User: Which surface does this minibinder cover on its target, the octanoyltransferase from Synechococcus sp.?

Target: MPRPIGNLETTTDSGTGSAAFLFQPAHLVPFVQAWTWQRLWQERLLKGADSGGDPPPEAVWLLQHPPCYTLGRGASEDHLLFDPEHPPAPLHRIDRGGEVTHHAPGQLVIYPVLDLHRHRTDLHWYLRQLEQVVIDVLAALGLRGERIEGLTGVWLDQCKVAAIGVGCRRWITQHGVALNVNCALEGFESVVPCGLAGRAVGCLSDWCPGLHVSEVQPLVCDALAARFGLCLEPNADAAIAEGRCW

Starting binder: MEERWLATITVLGIERKVEVTEEEKQEILNKVDSITIDDYGTPIYYATIKDEDGNLVEIVLKKIQ

Here is the predicted structure of the unmutated complex.
């Protein structure tokens, strides 16, 4: 039996990809908590860039939220079909792009916190890459996800199945993708998302009955790794994810 | 082909809109600290600077053509 010599290329992984932690909390994460995790990791990446030492790893969260609504930076409240002083679920104004959206259990939320200097300093490119990640995931499920010219997000049969809202500070990304896997869509009836004139919100379980978020998460990991050249390292340590260790 | 850029400038709560030259666009871009993208895929650039009197000047820069 020949000895496997010459796998030195596999031992040079440290030079071929962007190291990233992967956090996959099993519980529903309150929106503000996940937002805080992202900000703390952004600060970590910014301090690492300023120090000139070895770059700290990037981070990706795959999670779900309890029901909530978010308004992007500069978003109009005219798209709310409820009194913003008495929302049917918590309402947050946040620093992503885009108008109002809704989060609920069964929606897979993808928050990459990446330093685009390690990739490409172009936020439009970054948004289109996130769309491609979703399209790749849908292809792995045997579905043809599409873009609509002039709009963000990913669509199946004219139904929006993924909303994408991003921003960055000094090229460190925040926010990301909301992919409707097996969530109830009733909460979307309380808003009029911009750019959905004549189109509906969709959910992957309508095409793949019985699909659960846990089946989609590994597909997202594969697509993120391929599209961004990430070396994803799963980490279950809540203290690291929450910024309490360091 | 010439791109058109709009700057929305706010000082002391008073907002004005100015179409900027290429040189003015680059001066603003050099001071940008955050970027978002709207629902149509258009980047929106944000900068905060100070005027001669020390007032905060908030600038929102966006391509319009």
């Amino acid at each position: 039996m020949p000895r496997p010599i010459g796998n030195l290329e596999t031992t040079t992984d440290s030079g071929t990809g962007s190291a990233a932690f992967l956090f996959q909390p099993a519980h529903l994460v309150p929106f503000v908590q996940a937002w805080t995790w992202q900000r703390l990791w952004q600060e970590r990446l910014l301090k690492g860039a300023d120090s000139g030492g070895d770059p700290p790893p990037e981070a990706v969260w795959l999670l779900q939220h309890p029901p909530c609504y978010t308004l992007g930076r500069g978003a109009s409240e005219d798209h709310l079909l409820f009194d913003p002083e008495h929302p049917p679920a918590p309402l947050h104004r946040i620093d992503r792009g885009g108008e109002v959206t809704h989060h609920a259990p069964g929606q897979l939320v993808i928050y990459p916190v990446l330093d685009l200097h390690r990739h490409r300093t172009d936020l439009h490119w970054y948004l289109r890459q996130l769309e491609q990640v979703v399209i790749d995931v849908l292809a792995a499920l045997g579905l043809r996800g599409e873009r609509i010219e002039g709009l963000t997000g990913v669509w199946l049969d004219q139904c929006k199945v993924a909303a994408i809202g991003v921003g960055c500070r000094r090229w460190i990304t925040q926010h990301g993708v909301a992919l409707n896997v097996n969530c109830a869509l009733e909460g979307f009836e309380s808003v009029v998302p911009c750019g959905l004139a004549g189109r509906a919100v969709g959910c992957l379980s309508d095409w793949c009955p019985g699909l659960h978020v846990s089946e989609v998460q590994p597909l997202v990991c594969d697509a993120l790794a391929a599209r961004f050249g990430l070396c994803l390292e799963p980490n279950a340590d809540a203290a690291i994810a929450e910024g309490r260790c360091w | 082909m010439e791109e058109r850029w709009l700057a929305t400038i706010t000082v002391l709560g008073i907002e004005r809109k100015v179409e900027v030259t290429e040189e003015e666009k680059q001066e603003i871009l050099n001071k940008v600290d955050s970027i978002t993208i709207d629902d149509y895929g258009t980047p929106i650039y944000y900068a905060t600077i100070k005027d001669e009197d020390g007032n905060l000047v908030e600038i929102v820069l966006k391509k319009i053509q």

Reply: It covers a strand, the start of a helix and the surrounding loops. The binder's third strand makes backbone hydrogen bonds with target C168, R170, G98 and T152. Target L123, L127, V166 and W171 form a hydrophobic patch, with R73 and other charged residues around the site. All structures and binding outcomes here are predictions, with no measurements behind them. Each design is compared with its parent, the best design so far.

User: How is predicted binding affected by I35V with Y46F?

Reply: Negatively. Binder I35, in the third strand, rests against target L123, C168 and W171 and shares a backbone hydrogen bond with C168. With V35 the binder sits differently, and this residue meets target L123, H124 and L127 instead. In the fourth strand, F46 lies against target R73 as the tyrosine does. This design alone cannot separate the two replacements.

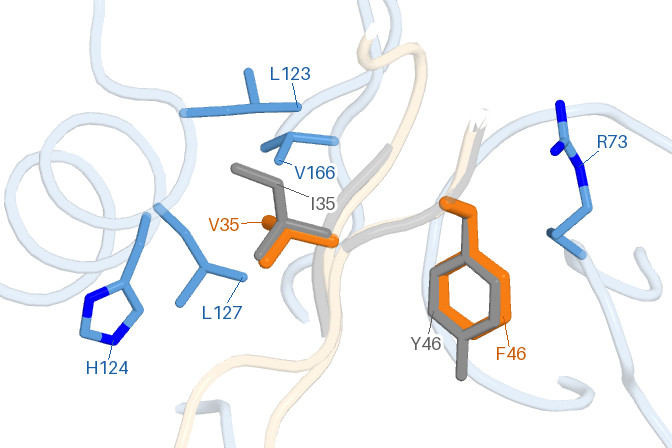
I35V and Y46F, with the old binder laid onto the new pose, old side chains gray, new ones orange, and target R73, L123, H124, L127 and V166 blue. Each close-up shows one of several predicted models, with close polar atoms joined by dashes; a bond that most other predictions lack is treated as absent in the text.

User: We are deciding what to keep, so should I35M with Y40Q bind worse than the parent?

Reply: No, it should bind about the same. Flexible, hydrophobic methionine keeps the isoleucine's contacts. The binder's loop residue Y40 lies against target L151 and C194, whereas Q40 only grazes R128, G150, T152 and C194. Losing the ring seems tolerable in this pairing, but the parent stays.

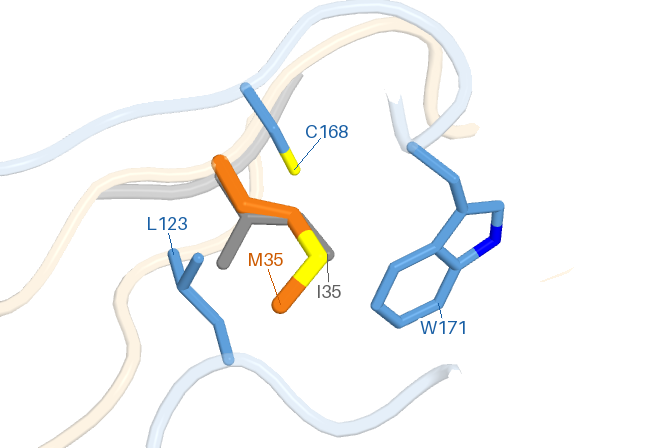
I35M beside target L123, C168 and W171.

User: Is the I35F design worse at binding than the parent?

Reply: Yes, it is predicted to be far worse. The binder cannot be placed reliably, so there are no new contacts to interpret. A rigid ring probably does not fit among target L123, C168 and W171, where isoleucine and methionine both do.

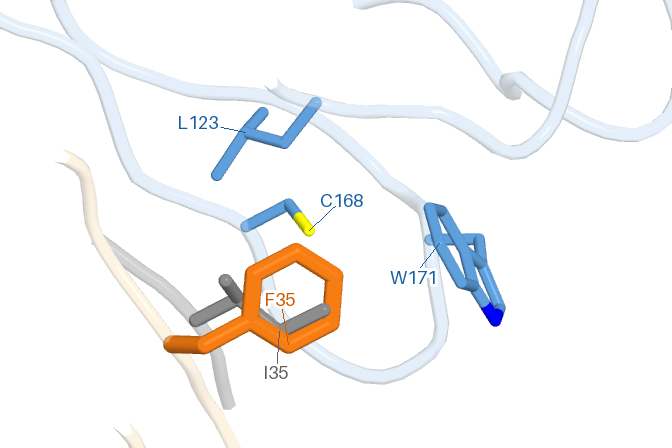
I35F beside target L123, C168 and W171.

User: What does Y46L do to binding?

Reply: It weakens predicted binding. Leucine hardly reaches target R73, and the binder also loses the hydrogen bond from S34 to that arginine and the contact of T36 with target G97. Tyrosine's broad face may support the flat end of the arginine better.

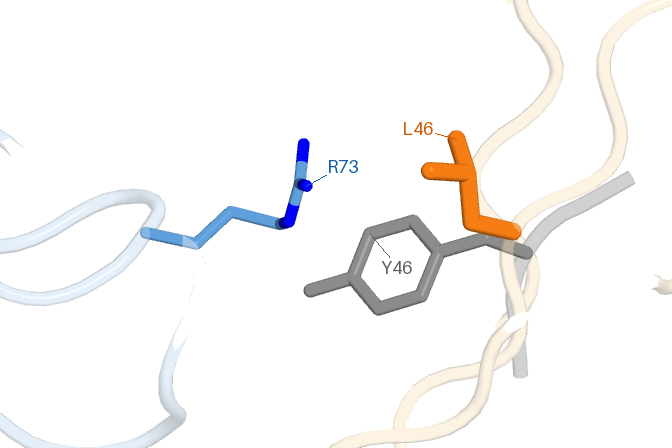
Y46L with target R73.

User: Should we expect Y40H with Y46Q to bind worse than the parent?

Reply: Yes, far worse in the prediction. H40 trades packing against target L151 and C194 for a hydrogen bond to the G150 backbone, and Q46 trades packing against target R73 for a hydrogen bond to it. These bonds apparently fail to repay the lost packing, perhaps because water competes for them, though each replacement's share is unknown.

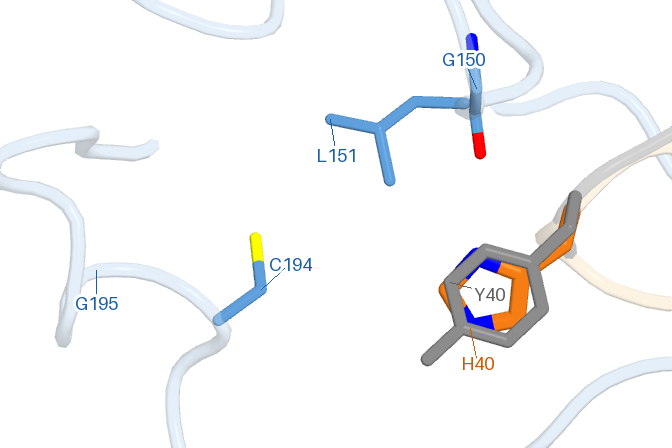
Y40H near target G150, L151, C194 and G195.

User: Is D33G with Y40E a worse binder than the parent?

Reply: Yes, its computed binding is far worse. G33 keeps the third strand's backbone hydrogen bond to target R170, while E40 leaves target L151 and C194 and merely brushes R128, G150 and T152. Glutamine loses similar packing without evident harm, so the cause may be the new charge, a strand loosened by glycine, or both.

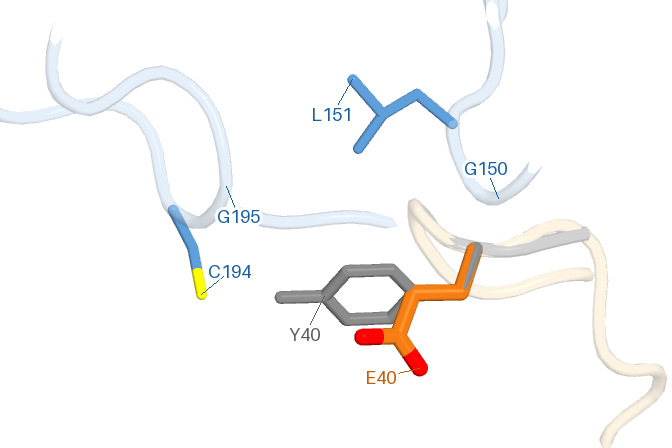
Y40E near target G150, L151, C194 and G195.

User: How is binding affected by D33E?

Reply: It isn't, really, according to the prediction. Both residues hold target R170 through the backbone, so lengthening the acidic side chain plausibly matters little.

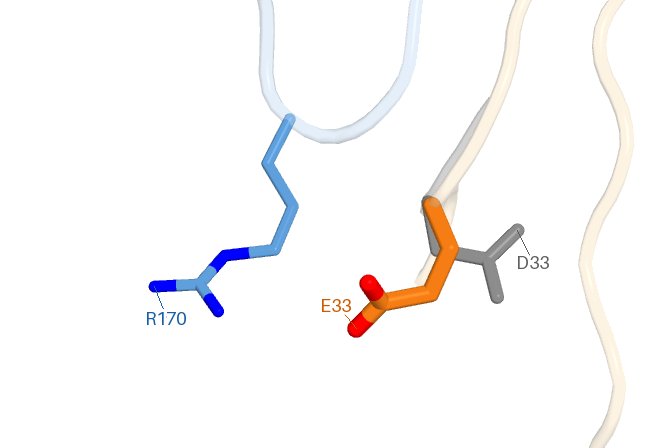
D33E with target R170.

User: Should Y46F on its own bind worse than the parent?

Reply: Yes, it is expected to bind worse. Phenylalanine still rests against target R73, so the contacts do not explain the loss, although the missing hydroxyl is the only chemical difference. This also means that I35V cannot be singled out for the earlier paired result.

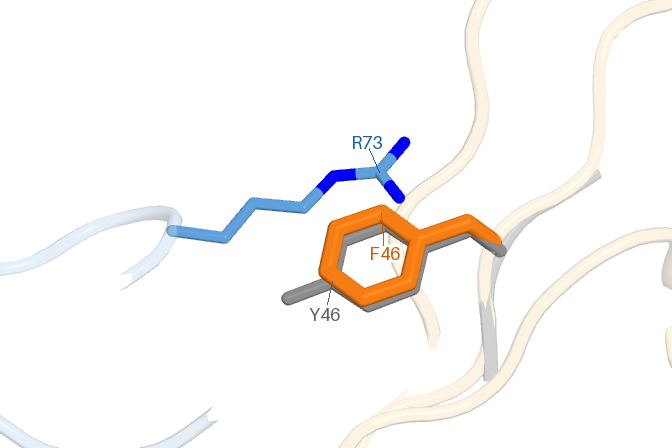
Y46F with target R73.

User: Is the P43L design worse at binding than the parent?

Reply: No, it is predicted to be better, and it becomes the parent. Proline, in the binder's fourth strand, only skims target H124, whereas leucine settles against target L123. The longer nonpolar side chain probably covers more of the hydrophobic patch.

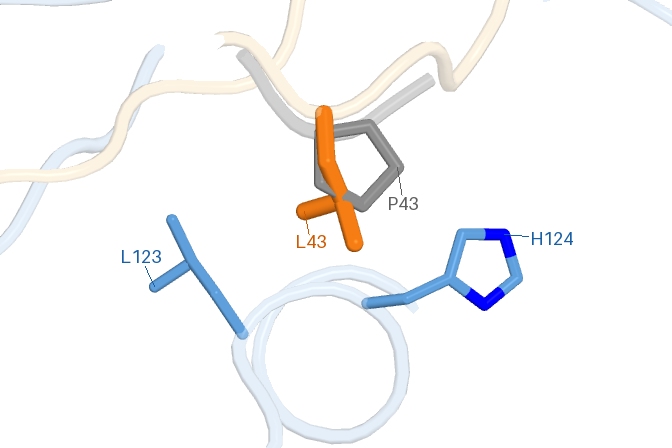
P43L beside target L123 and H124.

User: How does binding respond to N30D with S34R?

Reply: Predicted binding hardly moves, so the parent stands. Binder position 30, in the first helix, has no lasting target contact before or after. In the third strand, S34's hydrogen bond to target R73 gives way to R34's salt bridge with target D95 and packing against R169. Repulsion from target R73 and R169 may cancel that gain.

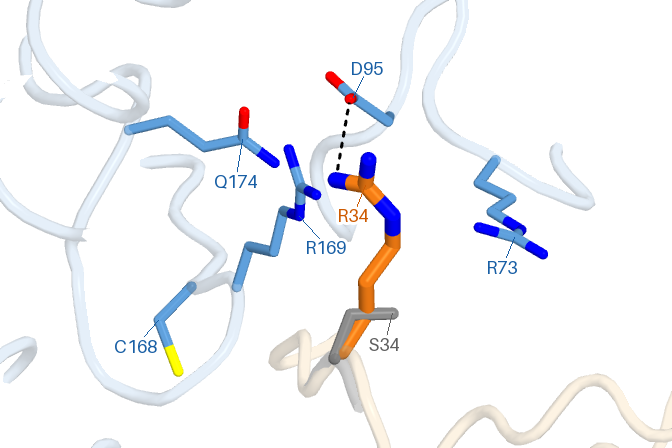
S34R among target R73, D95, C168, R169 and Q174.

User: To decide what to keep, should we expect L43E to bind worse than the parent?

Reply: Yes, it should bind worse, so L43 stays. Glutamate lies against target H124 and hydrogen-bonds to its backbone, but gives up target L123 and brings a negative charge near D122. The lost hydrophobic contact and the repulsion likely outweigh the new bond.

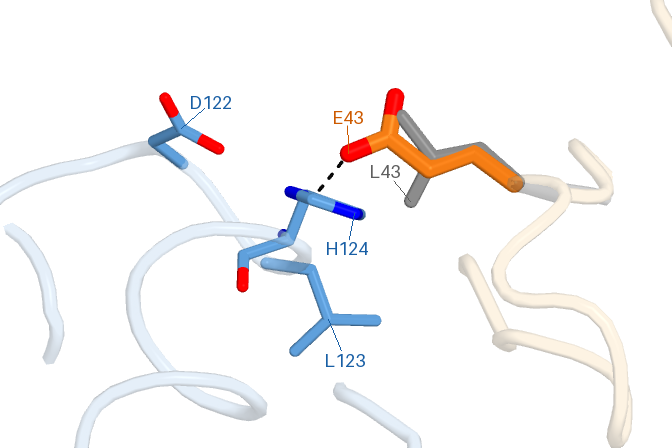
L43E beside target D122, L123 and H124.

User: Is N30D with D38T worse at binding than the parent?

Reply: No, its modelled binding is better, and both replacements carry forward. D30 now hydrogen-bonds to target W171. In the third strand, D38 only grazes target G98 and T152, while T38 fits against G97.

Elsewhere, binder Q26 gains a hydrogen bond to the target's T121 backbone, L29 meets target W171, and D39 forms a salt bridge with target R128. Binder S34, T36 and I37 lose their contacts with target R73, G97 and L127, respectively. Engaging the binder's helix may explain the gain. N30D brings no benefit alongside S34R, which hints at D38T or the combination, but neither replacement is isolated.

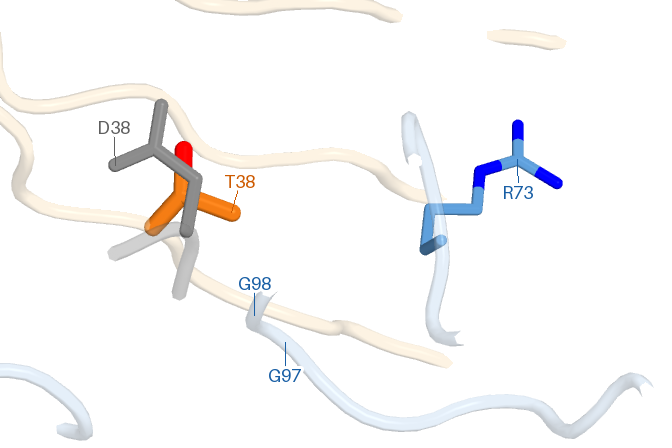
D38T with target R73, G97 and G98.

User: How is binding affected by V20I with T48E?

Reply: Not appreciably, as predicted here, and neither is kept. Binder position 20, in the second strand, makes no stable target contact either way. In the fourth strand, T48 scarcely meets target R73, while E48 lies against it and forms a salt bridge. The cost of pulling water from both charges may offset their attraction.

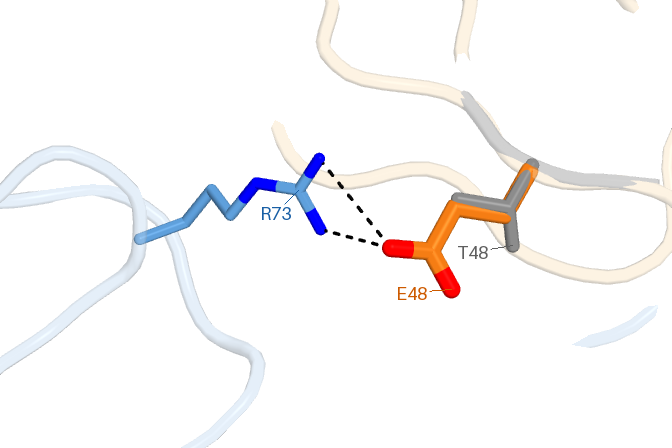
T48E with target R73.

User: Should I37S with D39E bind worse than the parent?

Reply: Yes, weaker binding is expected. Both sit in the binder's third strand. I37 presses against target L123 and H124, whereas small, polar serine makes only glancing contacts. E39 keeps the salt bridge with target R128 but exchanges its backbone hydrogen bond to T152 for packing against G150. Either loss could be responsible.

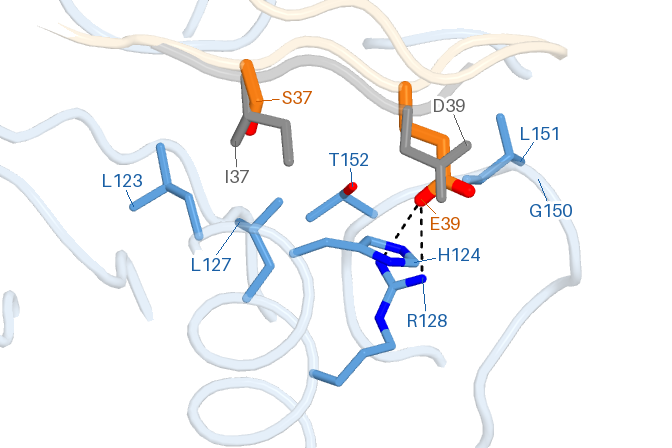
I37S and D39E among target L123, H124, L127, R128, G150, L151 and T152.

User: Is S34R with I37V a worse binder than the parent?

Reply: No, it is computed to be equivalent, and the parent stays. S34 here only brushes target C168 and R169, while R34 pairs with target D95 and lies against the like-charged R169. Binder D33 also gains a salt bridge with R169. V37 keeps target L123 but loses H124. These effects may be small or may cancel.

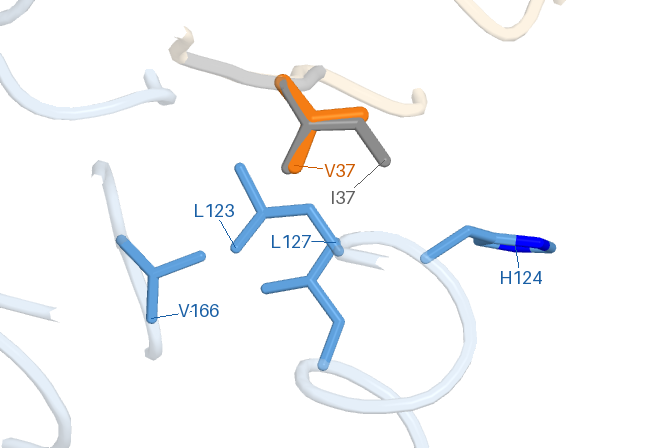
I37V beside target L123, H124, L127 and V166.

User: What does V11R do to binding?

Reply: Essentially nothing, in the prediction. This position in the binder's first strand has no persistent target contact with either side chain, which probably explains why the added charge goes unnoticed.

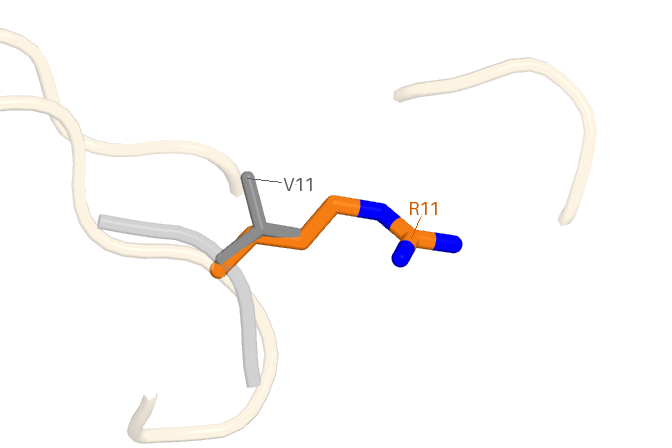
V11R, with no target residue close enough to be drawn.

User: Should T48E alone bind worse than the parent?

Reply: No, it should bind about the same. Glutamate again turns a faint contact with target R73 into a salt bridge. The lack of benefit without V20I suggests that this charge pair adds little overall.

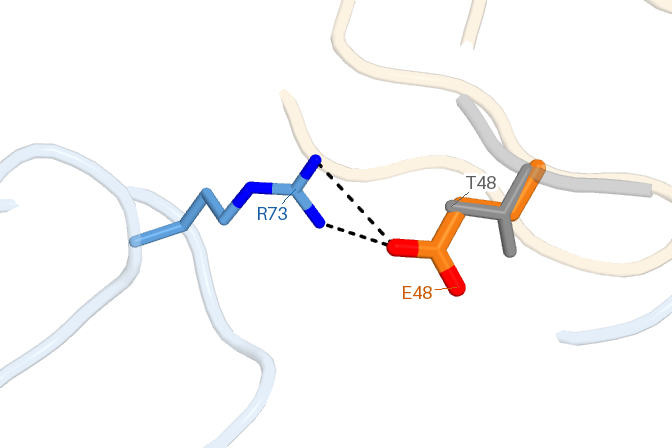
T48E with target R73.

User: Is I37V alone worse at binding than the parent?

Reply: No, the two are predicted to be equivalent. Valine, one carbon smaller, lets go of target H124 but stays against L123. A branched hydrophobic side chain reaching that leucine appears sufficient, without help from S34R.

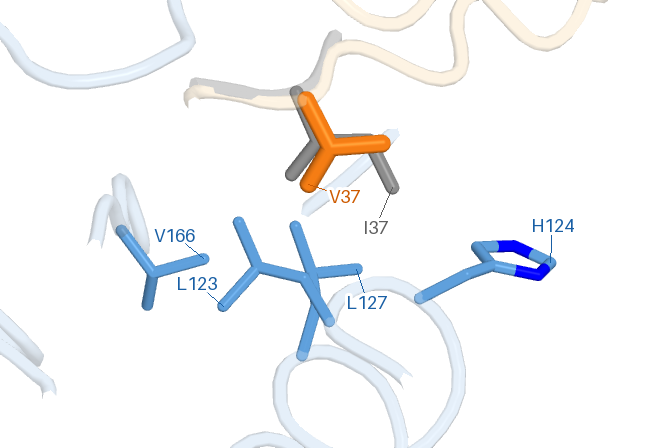
I37V beside target L123, H124, L127 and V166.

User: Which design is best overall?

Reply: The one carrying N30D, D38T and P43L. It is predicted to bind far better than the starting binder, and its interface is modelled with confidence.

Final binder: MEERWLATITVLGIERKVEVTEEEKQEILDKVDSITITDYGTLIYYATIKDEDGNLVEIVLKKIQ

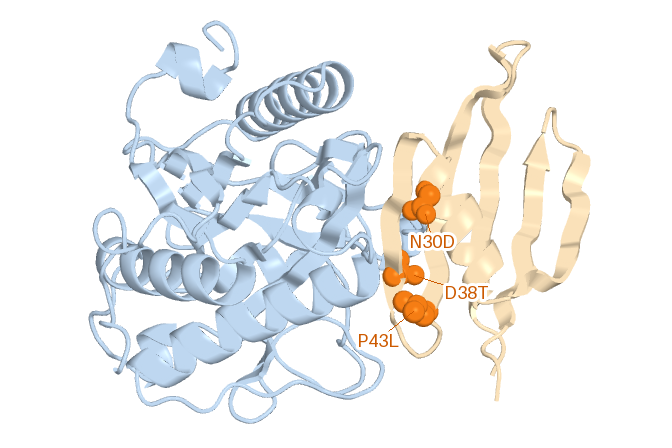
The whole final complex, with the target pale blue, the binder pale orange and the side chains that differ from the start as orange spheres.

User: What does this target want from a binder?

Reply: The predictions favor a strand paired with the backbone of target C168 and R170, with hydrophobic side chains gathered around target L123. Binder position 35 suits isoleucine or, apparently, methionine, and 37 takes isoleucine or valine. Position 43 suits leucine, which rests against target H124 in the final design. Position 46 prefers tyrosine against target R73.

They also favor D30 and T38 together, meeting target W171 and G97, in an arrangement where binder D39 pairs with target R128. Binder Y40 covers target G98, L151 and C194, though glutamine is tolerated in one pairing.

The predictions argue against phenylalanine at binder position 35, glutamate at 43, and leucine or phenylalanine at 46. Y40H with Y46Q, D33G with Y40E, and I37S with D39E are disfavored as pairs. Extra salt bridges from binder positions 34 and 48 bring no clear computed gain, so well-fitting packing is the first thing to preserve.